The starting design is a nanobody modelled against an HTH MerR-type domain-containing protein.

Target: MLTFTRGKLSKMSGVHIETIRFYENEGVLPEPKRAHNGYRLYDKKYVLMLSFITEARKLDFSLKEIREIIKSLFEKQSKTEAEQLLEQKVEDIQHSIQELKKRKAAIQLLTKQTIANIS

Starting nanobody: QVQLQESGGGLVQPGGSLRLSCAASGFTISTYNMSWVRQAPGEGREWVSSIYFLTGLTYYADSVKGRFTIARDNVKNTLYLLMDSLKSDDTAVYYCARADFRSLDFSWGQGTQVTVSS

The predicted pose of the binder on its target:
Amino acid sequence: MLTFTRGKLSKMSGVHIETIRFYENEGVLPEPKRAHNGYRLYDKKYVLMLSFITEARKLDFSLKEIREIIKSLFEKQSKTEAEQLLEQKVEDIQHSIQELKKRKAAIQLLTKQTIANIS
Amino acid sequence: QVQLQESGGGLVQPGGSLRLSCAASGFTISTYNMSWVRQAPGEGREWVSSIYFLTGLTYYADSVKGRFTIARDNVKNTLYLLMDSLKSDDTAVYYCARADFRSLDFSWGQGTQVTVSS
Repeated sequence: MLTFTRGKLSKMSGVHIETIRFYENEGVLPEPKRAHNGYRLYDKKYVLMLSFITEARKLDFSLKEIREIIKSLFEKQSKTEAEQLLEQKVEDIQHSIQELKKRKAAIQLLTKQTIANIS
Repeated sequence: QVQLQESGGGLVQPGGSLRLSCAASGFTISTYNMSWVRQAPGEGREWVSSIYFLTGLTYYADSVKGRFTIARDNVKNTLYLLMDSLKSDDTAVYYCARADFRSLDFSWGQGTQVTVSS
């Protein structure tokens, strides 16, 4: 099995070493296996995980949400659990859309009231 | 059967341009994260650019940002890399890659040689 150092993982994934270390420290990336000499052994699955993390961050997933999806897909290998986590995120986004619509309407009403009181 | 076939490489002078193509068969490129990866002589593979299928967003290595453009044509099922302002450091074999989260694996093309020299 082809394995990488953290430096090679960075080159292969396009994610800066500092960001990889951050995801490890936050538990988003699972701990890699280690060689007998203690070196971390990253494999091609880590390139896939970093690709997913990058996209999920752009979709406003929290680090906690990403950690659980990564665990479900790559450690537990449970598609059903991963699908449930994704469905919950869609519902959360739908709720946020409705709350933002309420805020927009309230600001529009406030604007009308403020203008009428001044004039 | 999944196949990726790169083309469009060649010899070009510094400052020149090339367009690489990656014709895909056996799958629909719009439903996968697609990447360009390059390998210079005597070096490991280095990520160049990706287009993510869920967001449609494109990403570039710092070394190529502003000079290269990744694109896909869903009708032709083809991935492109438009390379401008080429430098000698861009000399490499360029590979098209498909990330597959279902199989937790990558599929690679055969590569196309790009040589930038005066």

All structures and binding outcomes here are computed, with no experiment behind them. Numbering is sequential along each chain, not an antibody scheme, and edits always refer to the nanobody.

CDR2 lies against target Thr54, Glu55, Lys58 and Leu59, while CDR3 covers a largely hydrophobic patch around target Leu48, Phe52 and Phe74. The framework rests on target Lys11 through Gly14. This design is the first running best.

## Round 1: Leu57

What does Leu57Asp do in CDR2?

Prediction: The variant is a far poorer predicted binder. Leu57 rests against target Lys58. Aspartate could in principle pair with that lysine, but nonpolar contact may matter more. No reliable pose emerges to confirm this.

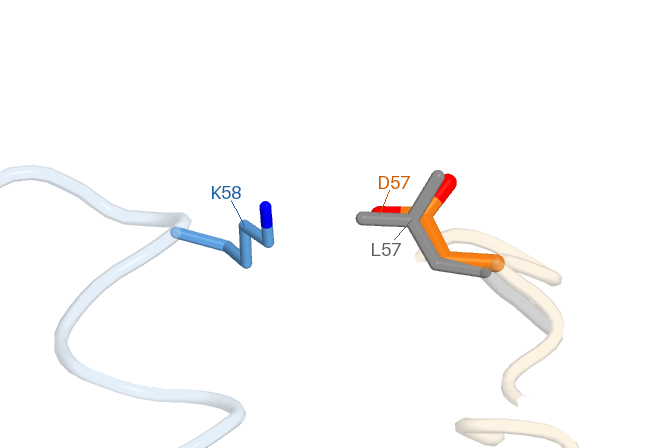
Leu57Asp overlaid on the earlier pose near target Lys58, with the old side chain gray, the new one orange and target residues blue. In every panel, a dashed line is a polar contact in that particular model; the description keeps to bonds found in a majority of the models.

## Round 2: Leu54 and Phe101

How do Leu54Lys in CDR2 and Phe101Val in CDR3 fare together?

Prediction: They are predicted to weaken binding greatly. Leu54 touches target Glu55 and hydrogen-bonds to it through the backbone, while Phe101 meets target Leu48, Phe52 and Phe74. The variant's placement is uncertain, and this round cannot separate the edits.

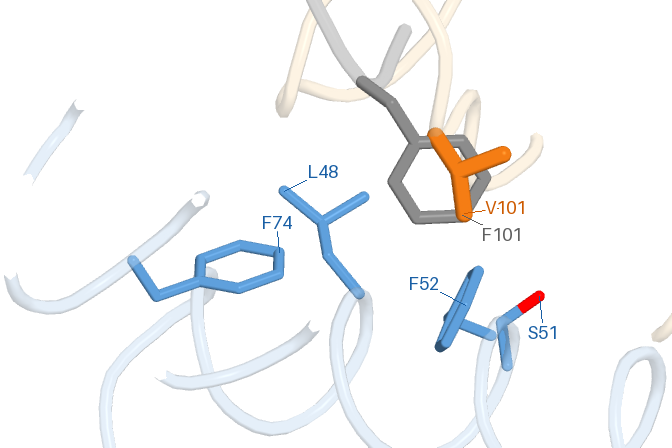
Phe101Val with target Leu48, Ser51, Phe52 and Phe74.

## Round 3: Ala99

What follows from Ala99Tyr in CDR3?

Prediction: It is predicted to impair binding. Ala99 only grazes target Leu48. There may be too little room for a ring, though the model cannot place the tyrosine reliably.

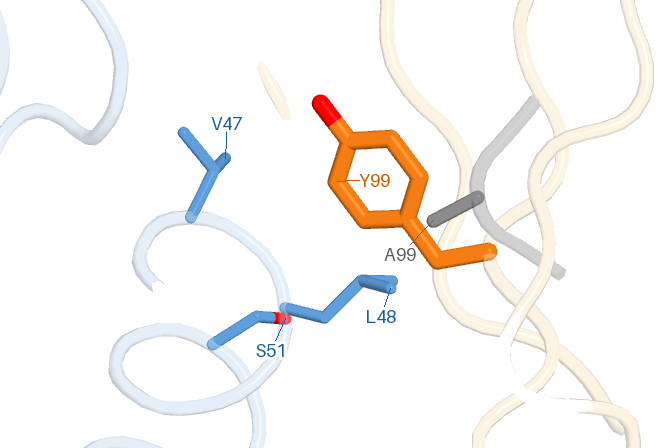
Ala99Tyr with target Val47, Leu48 and Ser51.

## Round 4: Thr55 and Tyr59

What if CDR2 takes Thr55Lys and Tyr59Gln?

Prediction: Binding is predicted to weaken sharply. Thr55 contacts target Glu55 and Leu59, and Tyr59 lies against target Thr54 and Lys58. Losing the ring or adding positive charge near that lysine could be costly, but the new contacts are unresolved.

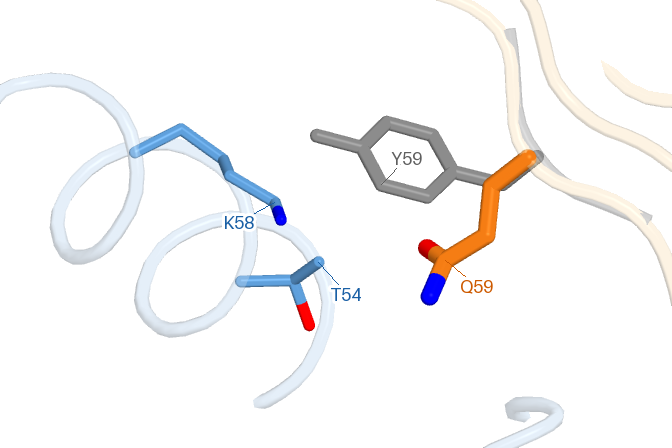
Tyr59Gln overlaid on the earlier pose, with target Thr54 and Lys58.

## Round 5: Asn33

How does Asn33Leu in CDR1 compare?

Prediction: It gives a poorer predicted binder. Asn33 hydrogen-bonds to target Ser51 and Glu55, which a leucine side chain cannot do. That is a plausible cause, although the variant's pose is uncertain.

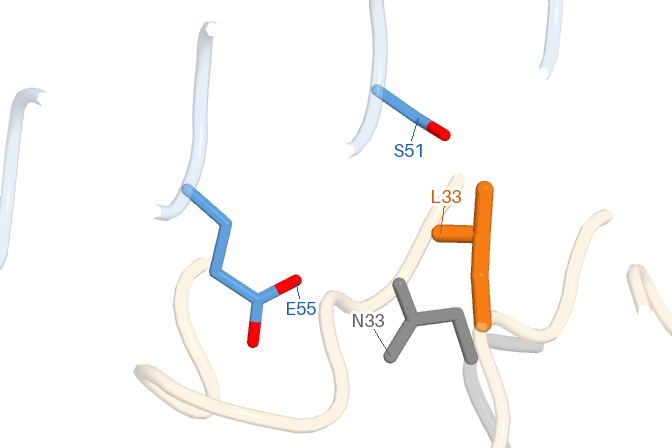
Asn33Leu with target Ser51 and Glu55.

## Round 6: Phe101

What does Phe101Val do alone?

Prediction: It is predicted to impair binding severely. The variant has no dependable pose, but valine is probably too short to span target Leu48, Phe52 and Phe74 as the ring does. This edit could account for round 2 by itself.

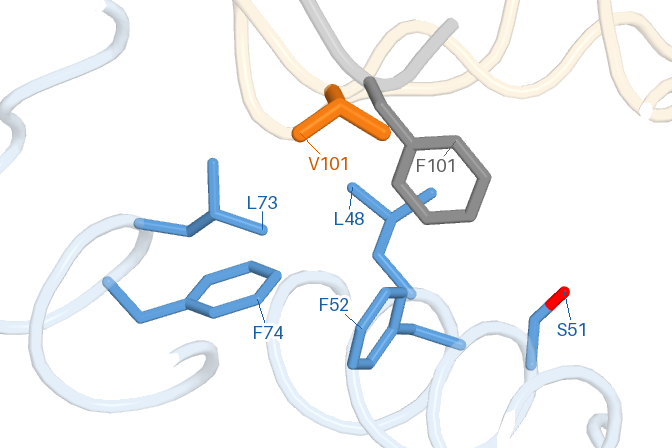
Phe101Val with target Leu48, Phe52, Leu73 and Phe74.

## Round 7: Tyr52

What comes of Tyr52Phe in CDR2?

Prediction: Predicted binding is about unchanged, and the edit is not kept. Either ring lies against target Thr54 and Glu55, suggesting the hydroxyl is dispensable. Hydrogen bonds from Asn33 to target Ser51 and from the Thr55 backbone to target Glu55 disappear at no evident cost.

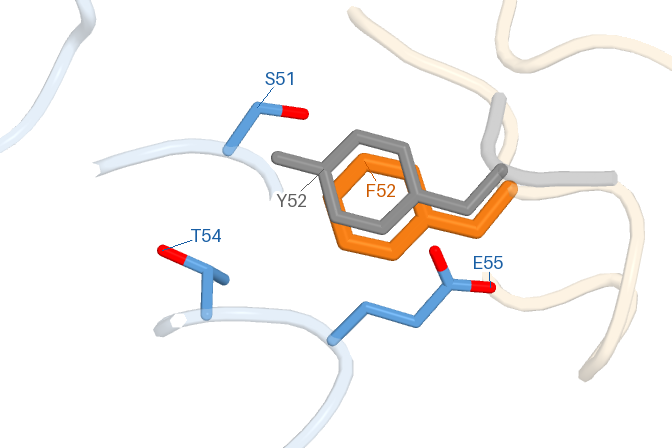
Tyr52Phe with target Ser51, Thr54 and Glu55.

## Round 8: Leu54 and Thr55

How does CDR2 respond to Leu54Ile and Thr55Ile?

Prediction: The pair is predicted to weaken binding. Both original residues hydrogen-bond to target Glu55 through their backbones. Adjacent isoleucines might distort that arrangement, though their position cannot be established.

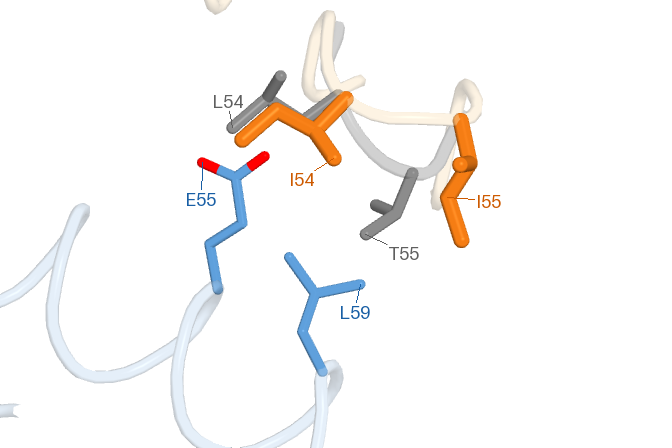
Leu54Ile and Thr55Ile with target Glu55 and Leu59.

## Round 9: Thr55 and Phe106

What about Thr55Arg in CDR2 with Phe106Ala in CDR3?

Prediction: The result is a much poorer predicted binder. Alanine removes a ring that meets target Lys44, Val47 and Leu48, while arginine adds bulk and charge beside target Glu55 and Leu59. Either could hurt, and no trustworthy pose distinguishes them.

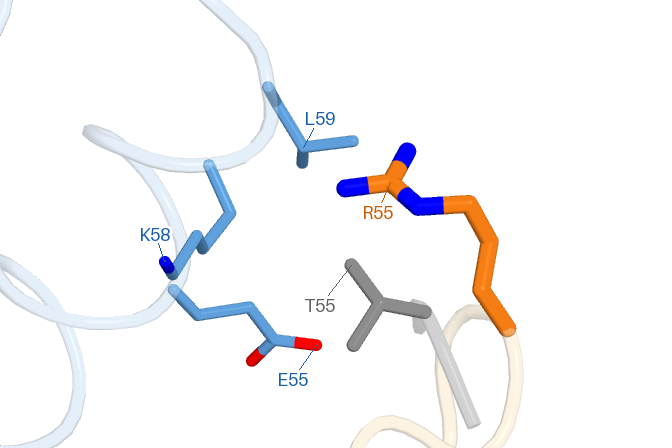
Thr55Arg overlaid on the earlier pose, with target Glu55, Lys58 and Leu59.

## Round 10: Thr55

What is the effect of Thr55Gly?

Prediction: It is predicted to weaken binding greatly. Glycine removes the side chain lying against target Glu55 and Leu59 and may loosen the loop. Where this variant sits is unclear.

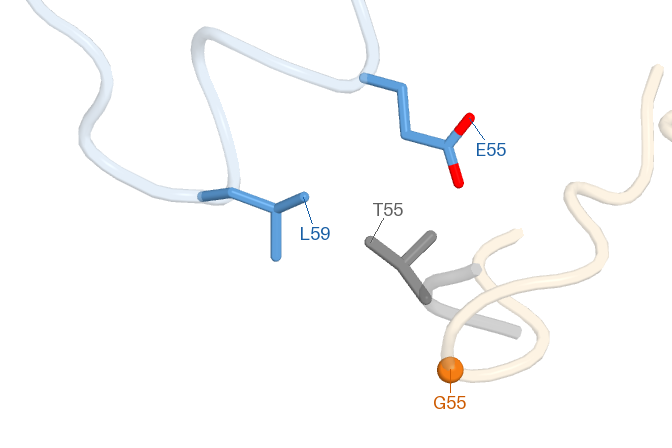
Thr55Gly overlaid on the earlier pose, with target Glu55 and Leu59.

## Round 11: Leu104

What does Leu104Trp do in CDR3?

Prediction: It is predicted to improve binding, and the variant replaces the starting design as the running best. Leucine touches target Lys45 and Phe74, whereas tryptophan reaches target Lys45, Leu48, Met49 and Leu73. Broader hydrophobic coverage seems to outweigh the loss of Asn33's hydrogen bond to target Ser51.

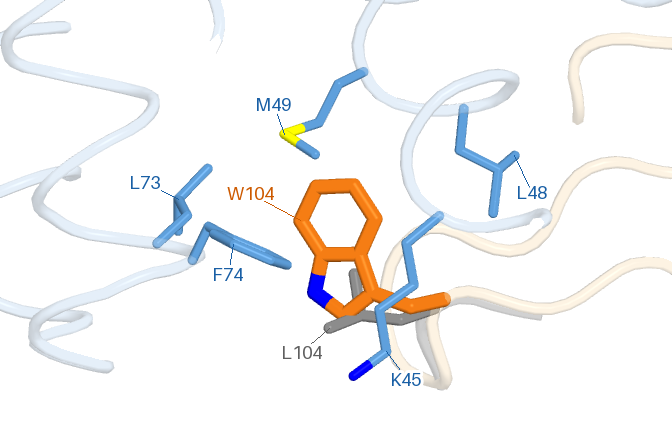
Leu104Trp with target Lys45, Leu48, Met49, Leu73 and Phe74.

## Round 12: Phe101 and Trp104

How do Phe101Val and Trp104Val affect the running best?

Prediction: They are predicted to impair binding severely. Phe101 meets target Leu48 and Phe52, and Trp104 covers the adjoining surface. Two valines probably leave this patch underfilled, though the model settles on no clear placement.

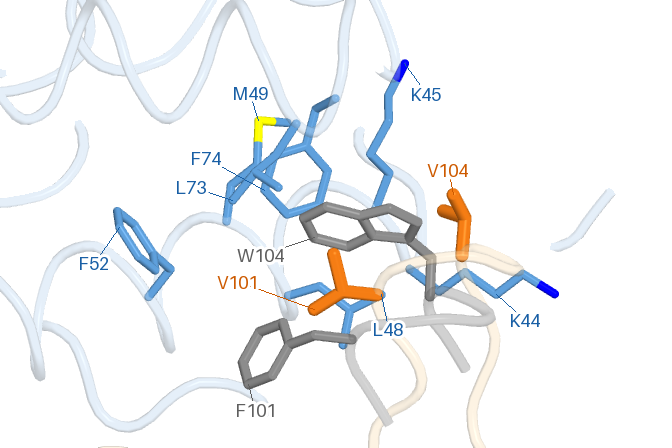
Phe101Val and Trp104Val with target Lys45, Leu48, Met49, Phe52 and Leu73.

## Round 13: Arg102 and Phe106

What if CDR3 takes Arg102Trp and Phe106Ile?

Prediction: Binding is predicted to strengthen greatly, and both edits join the running best. Arg102 has no stable target contact, whereas Trp102 reaches target Leu73, Ala82 and Leu86. Ile106 retains contact with target Val47 and Leu48 but not Lys44, against which Asp105 also stops packing.

Phe101 additionally reaches target Met49 and Leu73, and Trp104 gains target Phe74. The enlarged hydrophobic interface is a likely explanation, but neither edit can take sole credit.

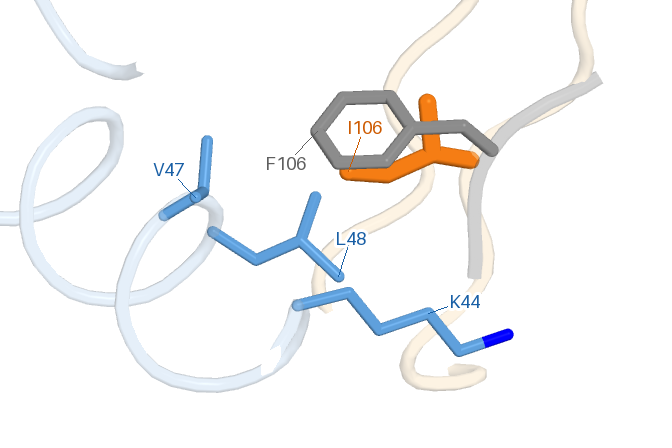
Phe106Ile with target Lys44, Val47 and Leu48.

## Round 14: Asp100 and Trp104

What follows from Asp100Ile and Trp104Tyr in CDR3?

Prediction: They make a far poorer predicted binder. Either residue at position 100 only brushes target Leu48. Tyr104 touches target Leu73 and Phe74 and hydrogen-bonds to the former's backbone, but gives up target Lys45, Leu48 and Met49. Asp105 also loses its salt bridge to target Lys44. These losses may explain the result, though neither edit is isolated.

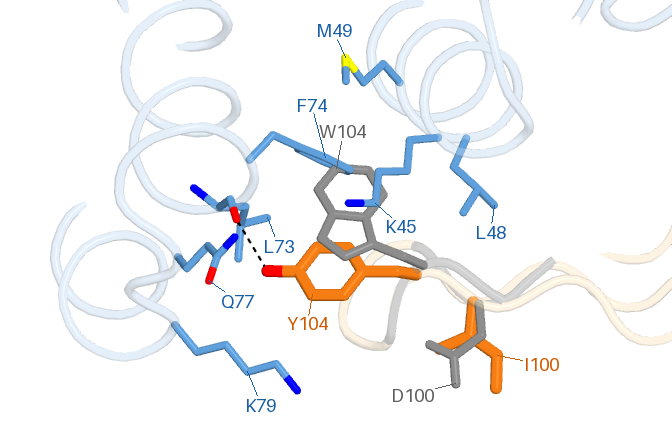
Asp100Ile and Trp104Tyr with target Lys45, Leu48, Met49, Leu73 and Phe74.

## Round 15: Thr55 and Ile106

How do Thr55Asp and Ile106Phe fare?

Prediction: Together they are predicted to weaken binding sharply. Asp55 trades threonine's contacts with target Glu55 and Leu59 for a salt bridge to target Lys58. That lysine gains a hydrogen bond from Tyr59 but loses Leu57. Phe106 touches the same residues as isoleucine, and Trp102 adds target Lys79 and Glu83. The rearranged CDR2 contacts may be responsible, but so may the bulkier Phe106.

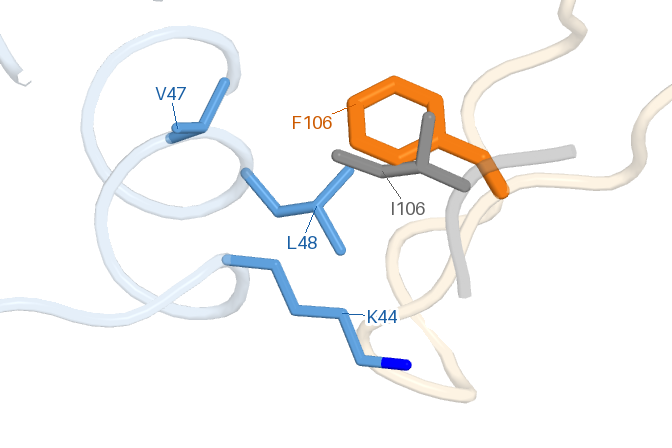
Ile106Phe with target Lys44, Val47 and Leu48.

## Round 16: Ile106

What does Ile106Trp do?

Prediction: It is predicted to impair binding greatly. Trp106 keeps target Val47 and Leu48, and both touches target Lys44 and hydrogen-bonds to its backbone. Trp102 gains target Glu83. However, Phe101 loses target Leu48 and Met49, and the Thr55 backbone loses its bond to target Glu55. The large ring may displace more useful contacts.

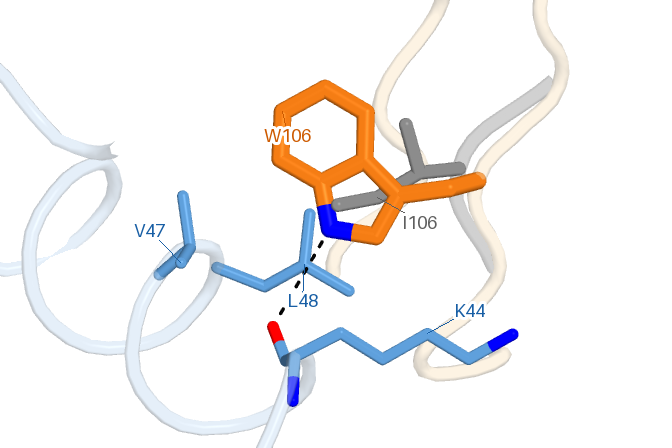
Ile106Trp with target Lys44, Val47 and Leu48.

## The resulting design

The overall best carries Arg102Trp, Leu104Trp and Phe106Ile. It is a far better predicted binder than the start, with moderate confidence in its modelled interface.

Final nanobody: QVQLQESGGGLVQPGGSLRLSCAASGFTISTYNMSWVRQAPGEGREWVSSIYFLTGLTYYADSVKGRFTIARDNVKNTLYLLMDSLKSDDTAVYYCARADFWSWDISWGQGTQVTVSS

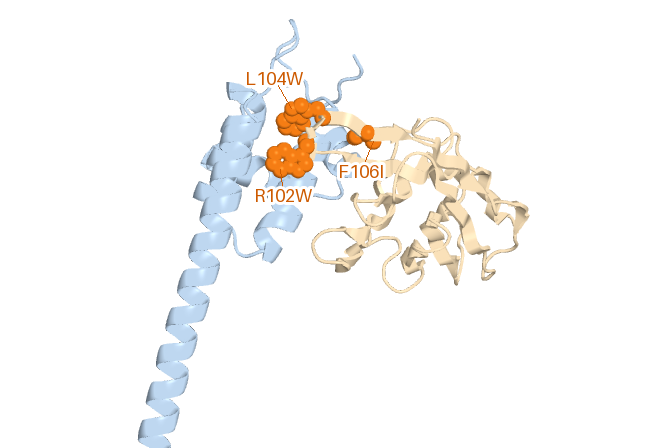
The final complex, with the target pale blue, the nanobody pale orange and Arg102Trp, Leu104Trp and Phe106Ile as orange spheres.

## What does this target want from a binder?

The predictions favor large aromatic side chains in CDR3 across target Leu48, Met49, Phe52, Leu73 and Phe74. Single edits support the nanobody's Phe101 and Trp104. Trp102, reaching target Ala82 and Leu86, and the medium-sized Ile106 are supported as a pair, with Asp105 supplying a salt bridge to target Lys44.

Around target Glu55 and Lys58, they favor the nanobody's original residues: polar Asn33, compact Thr55 and nonpolar Leu57, with either tyrosine or phenylalanine at position 52. Leu54 and Tyr59 also make contact, but neither is tested alone.

They disfavor shrinking Phe101, putting tyrosine at 99 or tryptophan at 106, and placing leucine at 33, glycine at 55 or aspartate at 57. In these models, a new hydrogen bond or salt bridge is no assurance of improvement when existing packing is lost.